Fitting an antibody to a Bartonella phage-related protein

How can an antibody grip a helical surface that mixes greasy side chains with hydroxyls and charges? Nonpolar groups gain from being covered, but polar groups stripped of water need new partners. The target here is a phage-related protein from Bartonella, possibly a single domain of it, and the binder is an antibody Fv. All structures and outcomes below are computed predictions, unverified by experiment.

Target: MKADMDKIIREEARLIILKGLACERSETLSSAMIERLLYSYGIRRDRDFVHNELSWMEDQGAVTLKQMGSVFLRR

Starting antibody: VH: EVQLQQSGPELEKPGASVKISCMASGYTFTQSFMNWVKQSNGKSLEWIGNILPLMSTTRYNQKFKDKATLTVDKSSSTAYMQLKSLTSEDSAVYYCARDSPDSDPGGALDYWGQGTSVTVSS VL: DIVMTQSPATLSVTPGDRVSLSCRASQSIGTNLHWYQQKSHESPRLLIKYASESVIPSRFSGSGSGSDFTLSINSVEPEDVGVYYCQNNTHDTVTFGSGTKLEIK

The predicted pose of the binder on its target:
Amino acid sequence: MKADMDKIIREEARLIILKGLACERSETLSSAMIERLLYSYGIRRDRDFVHNELSWMEDQGAVTLKQMGSVFLRR
Amino acid sequence: EVQLQQSGPELEKPGASVKISCMASGYTFTQSFMNWVKQSNGKSLEWIGNILPLMSTTRYNQKFKDKATLTVDKSSSTAYMQLKSLTSEDSAVYYCARDSPDSDPGGALDYWGQGTSVTVSS
Amino acid sequence: DIVMTQSPATLSVTPGDRVSLSCRASQSIGTNLHWYQQKSHESPRLLIKYASESVIPSRFSGSGSGSDFTLSINSVEPEDVGVYYCQNNTHDTVTFGSGTKLEIK
């Protein structure tokens, strides 16, 4: 039950992050902005959650992480 | 410098609708929540709701969810609030205010517009 | 929703006085409490965020955590006349106190 909810939340968060990056003209968001974006969808998780999801997405080739916590959509 | 410039005073009849604008400058409009606040009788402050312009995600105070509609125009960096079915109880000063980018989401409101007076005649 | 109770409703003081304004939350809100000043015919202005973090260097200081919070003015000046509000945003809702009007005798 808890594990299933955590998986669903992570998958939704990843989708929202990709949509937000696609909406931004630069295709770049800071990790702080991503936290705000997730918050606006009802995903109220801390910066560590955001960082872990971004790291996973980078490992999958979906995004690129830069210094200062900037995130770029990988095409 | 951050500025929030609101539209001018409104005088309306009961039952009408009004749309108030808040034009933002001096920061990245898409990346801060824009909040709307009602001030009644020059004192009572009530939060109406907010919108994150990036994807137009909104949250409303339940008291206002059937009264107010929040929208944005990203190309002009302008937030809007529409009030419908106006009654004398809607007569108030309405402010836009952004959340502080250095706070947790939905945190302190660090810049405020000058306010828009709405008067609903009897 | 969290109810914010401010006291007193009106505070009449003499220039130079040290004053304290109270804000009480109906539930514990940690330090998620912000203070605003509103002068006549002006918009609210953020003074203190997160209970004690001053936004600008001033005679204003904030203290408290949990449910009891205080805004202190160490030496009141005539320009401090106005209404002071506390605000929290715990539980995804922004709520304001009813305000304390500060006036000069």

Numbering is sequential along each chain. Antibody residues are marked heavy-chain or light-chain, and all others belong to the target. Each variant is built on and compared with the current lead, initially the starting antibody.

Q: Heavy-chain Arg59 sits near the like-charged Arg44, and heavy-chain Pro105 rests against Arg36 and Tyr39. What follows from swapping Arg59 to Trp and Pro105 to Ile?

A: The pair is predicted to weaken binding and is dropped. The tryptophan touches Ser40, and the isoleucine keeps only Tyr39. Heavy-chain Asp99 loses its salt bridge to Arg36 and light-chain Asp92 its hydrogen bond to Tyr39, which may outweigh the relief from charge repulsion.

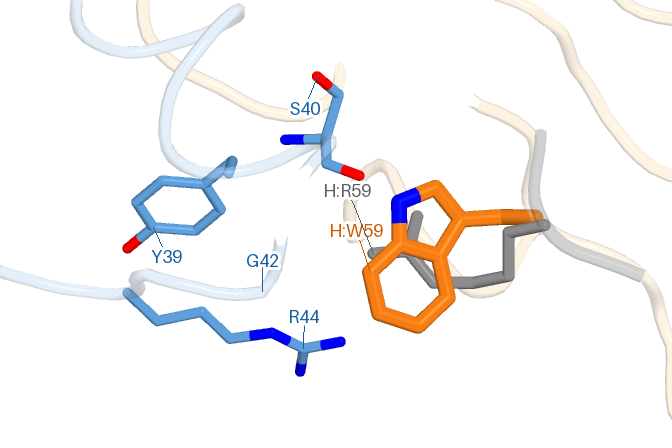
Heavy-chain Arg59 to Trp near Tyr39, Ser40, Gly42 and Arg44, with the old side chain gray, the new one orange and the target blue. Dashes in these pictures mark polar contacts in a single prediction; the description keeps to bonds found in a majority of the models.

Q: Heavy-chain Gln31, in CDR-H1, touches Met33. What if heavy-chain Arg59 to Trp comes with Gln31 to His?

A: Predicted binding is about the same, so the lead stays. The histidine keeps Met33 and hydrogen-bonds to Glu24, while the tryptophan bonds to the Ser40 backbone. Heavy-chain Leu54 and Met55 lose some contacts, perhaps cancelling these gains.

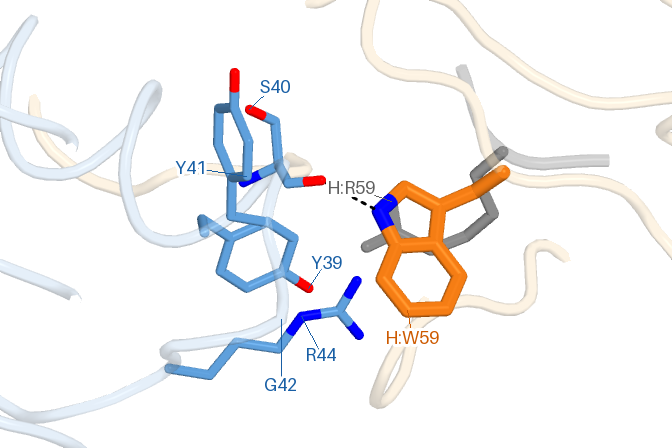
Heavy-chain Arg59 to Trp beside Tyr39, Ser40, Tyr41, Gly42 and Arg44.

Q: At the same positions, by Met33 and Arg44, how do heavy-chain Gln31 to Ile and Arg59 to Pro fare?

A: This variant is far less likely to bind, by the model, and is discarded. No reliable arrangement emerges, so there are no contacts to explain it. Isoleucine's side chain cannot hydrogen-bond, and proline may distort the backbone.

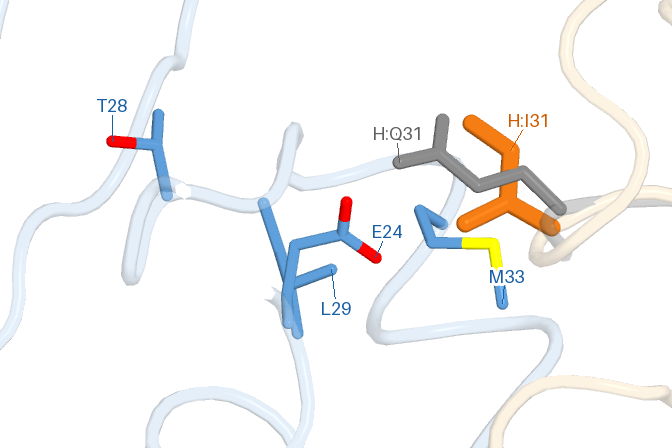
Heavy-chain Gln31 to Ile, laid onto the lead's pose, near Glu24, Thr28, Leu29 and Met33.

Q: Heavy-chain Thr57, in CDR-H2, hydrogen-bonds to Ser40 and leans on Tyr41. What about Thr57 to Ile, with heavy-chain Gln31 to Ser beside Met33?

A: These swaps are expected to hurt badly and are not kept. The model cannot place the antibody with confidence. Isoleucine lacks the hydroxyl that pairs with Ser40, and serine may be too short for Met33, so either could be responsible.

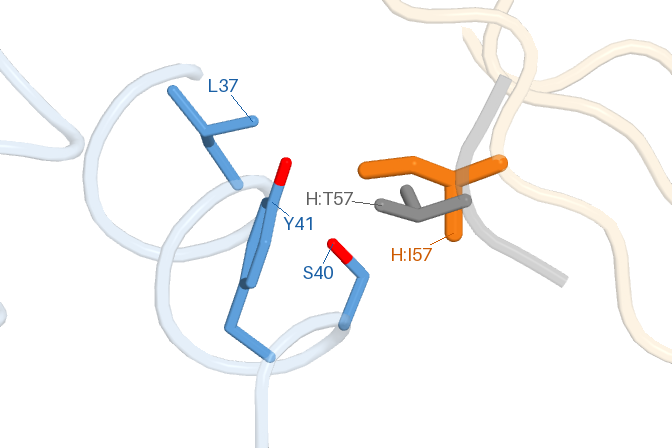
Heavy-chain Thr57 to Ile with Leu37, Ser40 and Tyr41.

Q: What happens when heavy-chain Gln31 to His, at Met33, joins heavy-chain Pro105 to Ile, at Arg36 and Tyr39?

A: The combination is predicted to strengthen binding and becomes the current lead. The histidine holds Met33, hydrogen-bonds to Glu24 and makes a backbone hydrogen bond with Arg36. The isoleucine meets Tyr39, as does light-chain His91. The added polar links and cover for the tyrosine ring plausibly help, though neither swap is tested alone.

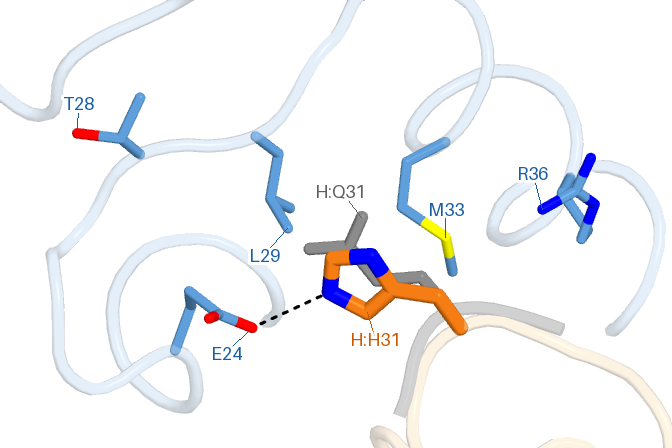
Heavy-chain Gln31 to His among Glu24, Thr28, Leu29, Met33 and Arg36.

Q: Light-chain His91, in CDR-L3, now touches Tyr39 and Arg44, and heavy-chain Arg59 still faces Arg44. What comes of His91 to Ile with Arg59 to Trp?

A: Predicted binding hardly changes, and the lead stands. The isoleucine retains only Tyr39, and the tryptophan reaches Gly42 without bonding to Ser40. Heavy-chain Pro101 loses a backbone hydrogen bond to Arg36, possibly offsetting the removal of the repulsion.

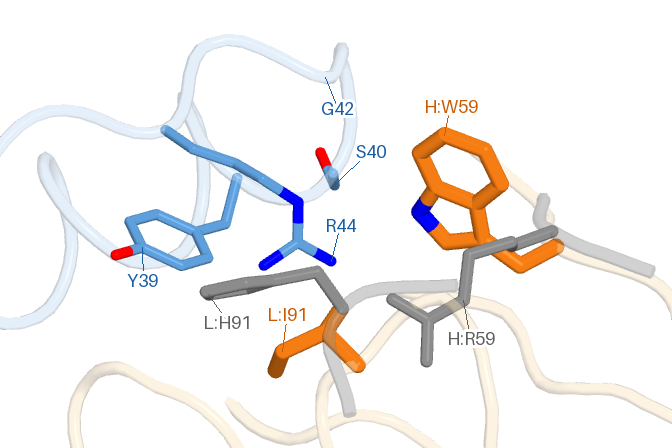
Heavy-chain Arg59 to Trp and light-chain His91 to Ile around Tyr39, Ser40, Gly42 and Arg44.

Q: Heavy-chain Met55 lies against Lys19, Leu37 and Tyr41. Suppose Met55 to Val accompanies heavy-chain Arg59 to Trp, next to Arg44?

A: Together they are predicted to stabilize the complex, and both carry forward. Valine keeps Leu37 and Tyr41, the tryptophan hydrogen-bonds to the Ser40 backbone and covers Gly42, and light-chain Thr90 gains a backbone hydrogen bond with Arg44. Since the tryptophan brought no net gain in earlier pairings, compact valine may let CDR-H2 settle in a way that suits it.

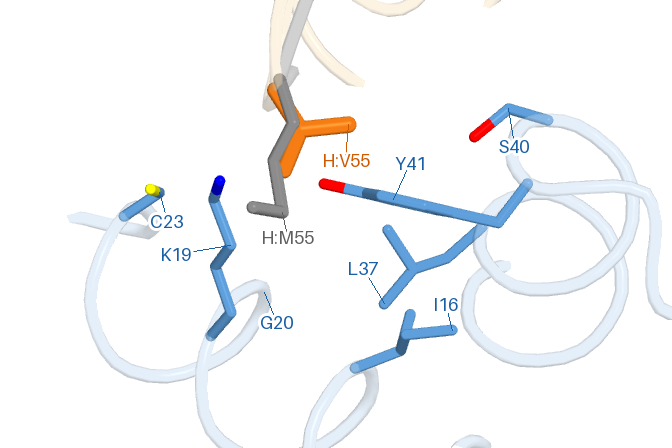
Heavy-chain Met55 to Val amid Ile16, Lys19, Gly20, Cys23, Leu37, Ser40 and Tyr41.

Q: Heavy-chain Leu54 nestles against Gly20, Cys23, Glu24 and Leu29, while heavy-chain Thr57 holds Ser40 and Tyr41. What do Leu54 to Ile and Thr57 to Ser do?

A: They are predicted to weaken binding sharply and are set aside. The binding geometry becomes uncertain. Isoleucine branches closer to the backbone, and serine keeps the hydroxyl but loses a methyl group, so shape may matter even when chemistry is conserved.

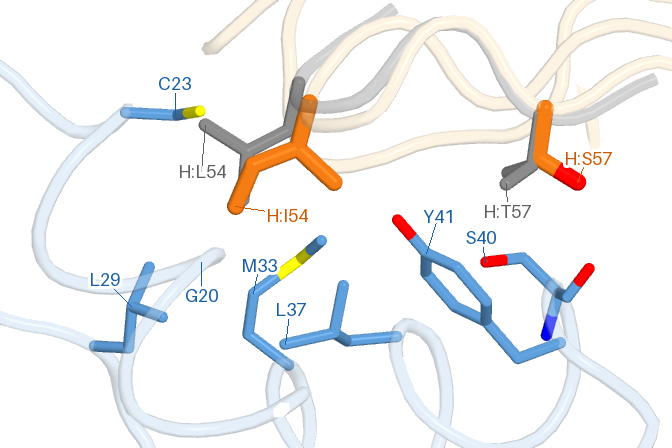
Heavy-chain Leu54 to Ile and Thr57 to Ser, laid onto the lead's pose, with Gly20, Cys23, Leu29, Met33, Leu37, Ser40 and Tyr41.

Q: Heavy-chain Trp59 engages Ser40 and Gly42, and heavy-chain Ile105 touches Tyr39. How does the model treat Trp59 to Phe with Ile105 to Asn?

A: It finds binding much less likely, so the lead remains. No dependable complex is available to inspect. Phenylalanine lacks tryptophan's hydrogen-bond donor, and polar asparagine may be a poorer cover for Tyr39.

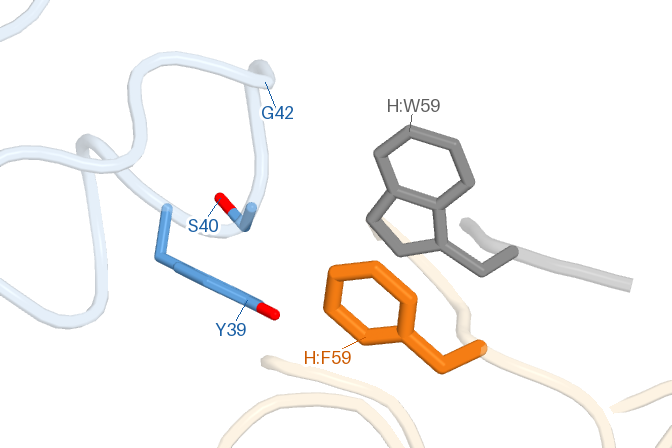
Heavy-chain Trp59 to Phe by Tyr39, Ser40 and Gly42.

Q: Heavy-chain Thr57 and Trp59 both hydrogen-bond to Ser40. What is the effect of Thr57 to Ile and Trp59 to Arg?

A: A large destabilization is predicted, and the variant is dropped. Its placement is unresolved, but it probably gives up both bonds and returns a positive charge to the neighbourhood of Arg44.

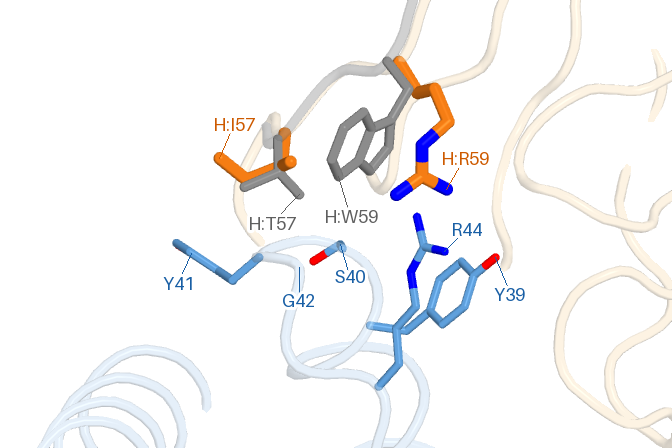
Heavy-chain Trp59 to Arg and Thr57 to Ile alongside Tyr39, Ser40, Tyr41, Gly42 and Arg44.

Q: Heavy-chain Asp99, in CDR-H3, has no steady target contact in the current lead, and light-chain His91 touches Tyr39. What about Asp99 to Glu and His91 to Ile?

A: This pair is expected to help, and it becomes the current lead. The glutamate also has no lasting partner, the isoleucine keeps Tyr39, and heavy-chain Ile105 gains contact with Arg36. The CDR-H3 and CDR-L3 loops may fit more snugly, but the contacts explain little.

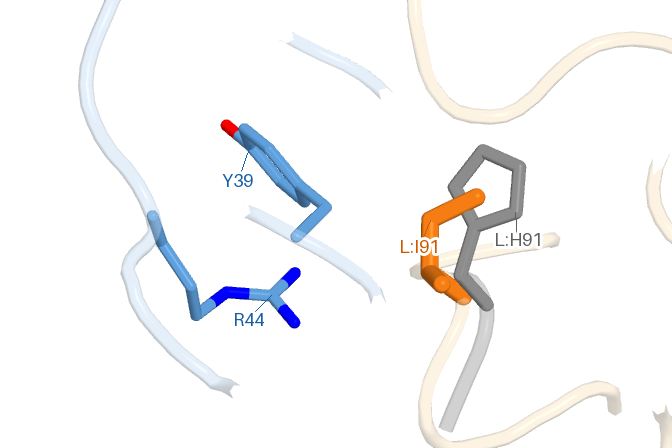
Light-chain His91 to Ile near Tyr39 and Arg44.

Q: Heavy-chain Asp102 and Ser103 make backbone hydrogen bonds with Arg36 and Arg47, respectively. What changes with Asp102 to Gln and Ser103 to Thr?

A: The swaps are predicted to be roughly neutral and are not adopted. Both bonds persist, probably because backbone links depend little on these side chains.

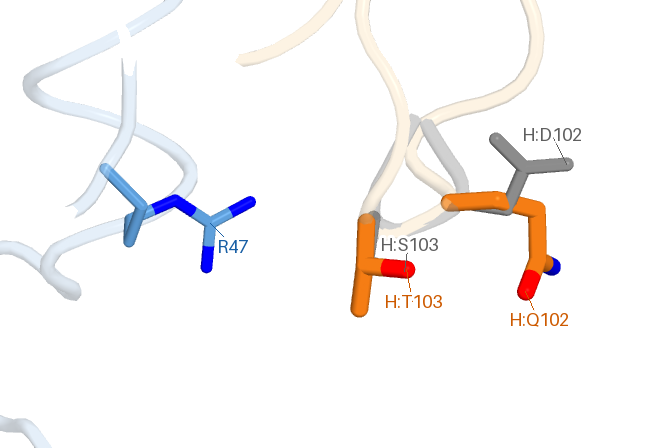
Heavy-chain Ser103 to Thr and Asp102 to Gln, shown with Arg47.

Q: Heavy-chain Phe33 lies against Arg36 and Ser40, and heavy-chain Trp59 holds Ser40 and Gly42. What results from Phe33 to Val and Trp59 to Ser?

A: Weaker binding is predicted, and the lead is unchanged. Valine keeps only Arg36, serine makes no steady contact, and heavy-chain Leu52 lets go of Arg36 and Ser40. Heavy-chain Glu99 gains a salt bridge to Arg36, apparently too little to repay the lost cover around Ser40.

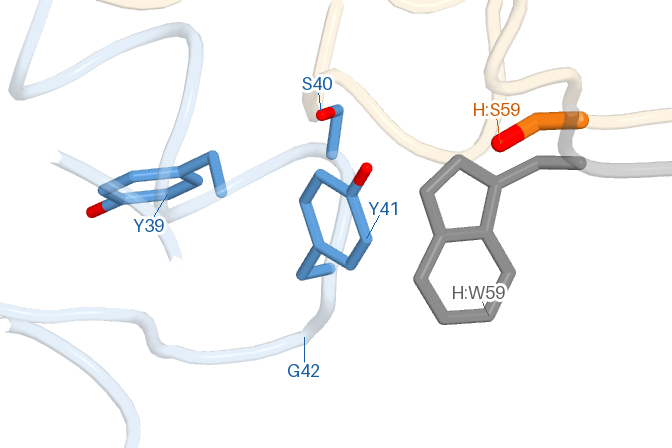
Heavy-chain Trp59 to Ser next to Tyr39, Ser40, Tyr41 and Gly42.

Q: Heavy-chain Leu52 spans Met33, Arg36, Leu37 and Ser40, while light-chain Asp92 forms a salt bridge with Arg44. How do Leu52 to Gly and Asp92 to Glu fare?

A: They are expected to hurt greatly and are left behind. The model settles on no trustworthy arrangement. Glycine would leave a hollow against the helix, and the longer glutamate might misalign the salt bridge.

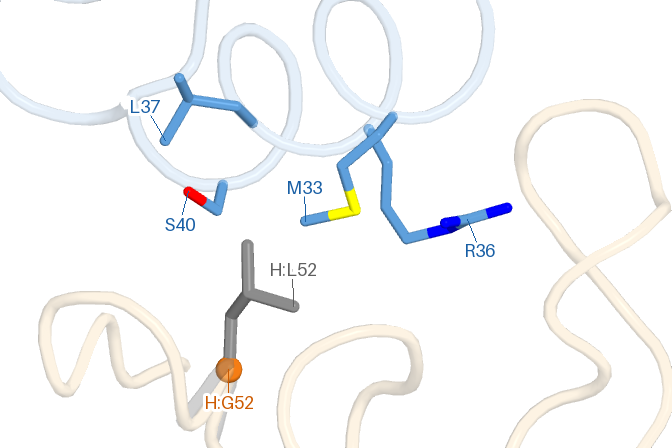
Heavy-chain Leu52 to Gly, laid onto the lead's pose, facing Met33, Arg36, Leu37 and Ser40.

Q: Heavy-chain Val55 touches Cys23, Leu37 and Tyr41. What happens with Val55 to Phe, plus heavy-chain Phe33 to Glu at Arg36 and Ser40?

A: By the model, this variant is far less likely to bind, and it is not kept. Without a credible complex, the cause is a guess. Glutamate might attract Arg36 but removes a broad ring, while phenylalanine may crowd valine's niche.

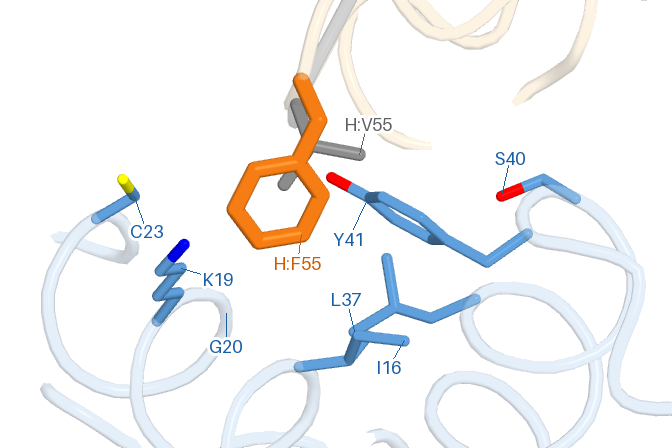
Heavy-chain Val55 to Phe among Ile16, Lys19, Gly20, Cys23, Leu37, Ser40 and Tyr41.

The best design overall carries heavy-chain Gln31 to His, Met55 to Val, Arg59 to Trp, Asp99 to Glu and Pro105 to Ile, plus light-chain His91 to Ile. It is far more likely to bind than the start, by the model, and its interface is predicted with confidence.

Final antibody: VH: EVQLQQSGPELEKPGASVKISCMASGYTFTHSFMNWVKQSNGKSLEWIGNILPLVSTTWYNQKFKDKATLTVDKSSSTAYMQLKSLTSEDSAVYYCARESPDSDIGGALDYWGQGTSVTVSS VL: DIVMTQSPATLSVTPGDRVSLSCRASQSIGTNLHWYQQKSHESPRLLIKYASESVIPSRFSGSGSGSDFTLSINSVEPEDVGVYYCQNNTIDTVTFGSGTKLEIK

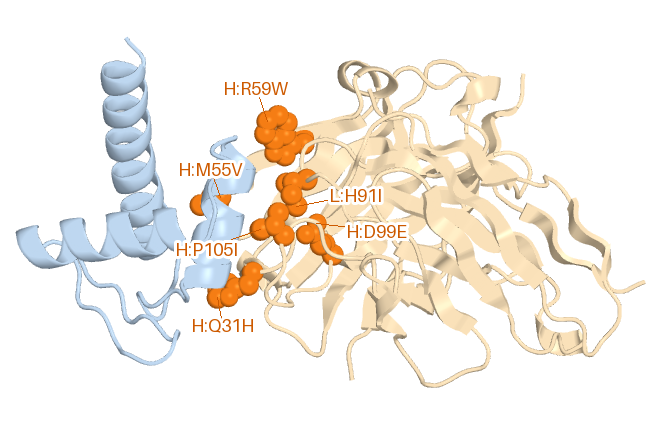
The whole final complex, with the target pale blue, the antibody pale orange and side chains that differ from the start as orange spheres.

What does this target want from a binder? The predictions favor closely fitted nonpolar cover along its helices: heavy-chain Phe33 and Leu52 over Arg36 and Ser40, heavy-chain Leu54 and Val55 around Cys23, and isoleucines at heavy-chain 105 and light-chain 91 against Tyr39. They also favor well-placed polar partners: heavy-chain His31 for Glu24, heavy-chain Thr57 and Trp59 for Ser40, light-chain Asp92 for Arg44, and backbone hydrogen bonds linking CDR-H3 to Arg36 and Arg47.

The predictions argue against replacing heavy-chain Thr57, shrinking the large side chains around Ser40 or restoring a positive charge near Arg44, while heavy-chain 102 and 103 tolerate the modest changes tried. Because every swap came with a partner, these preferences are inferred from combinations.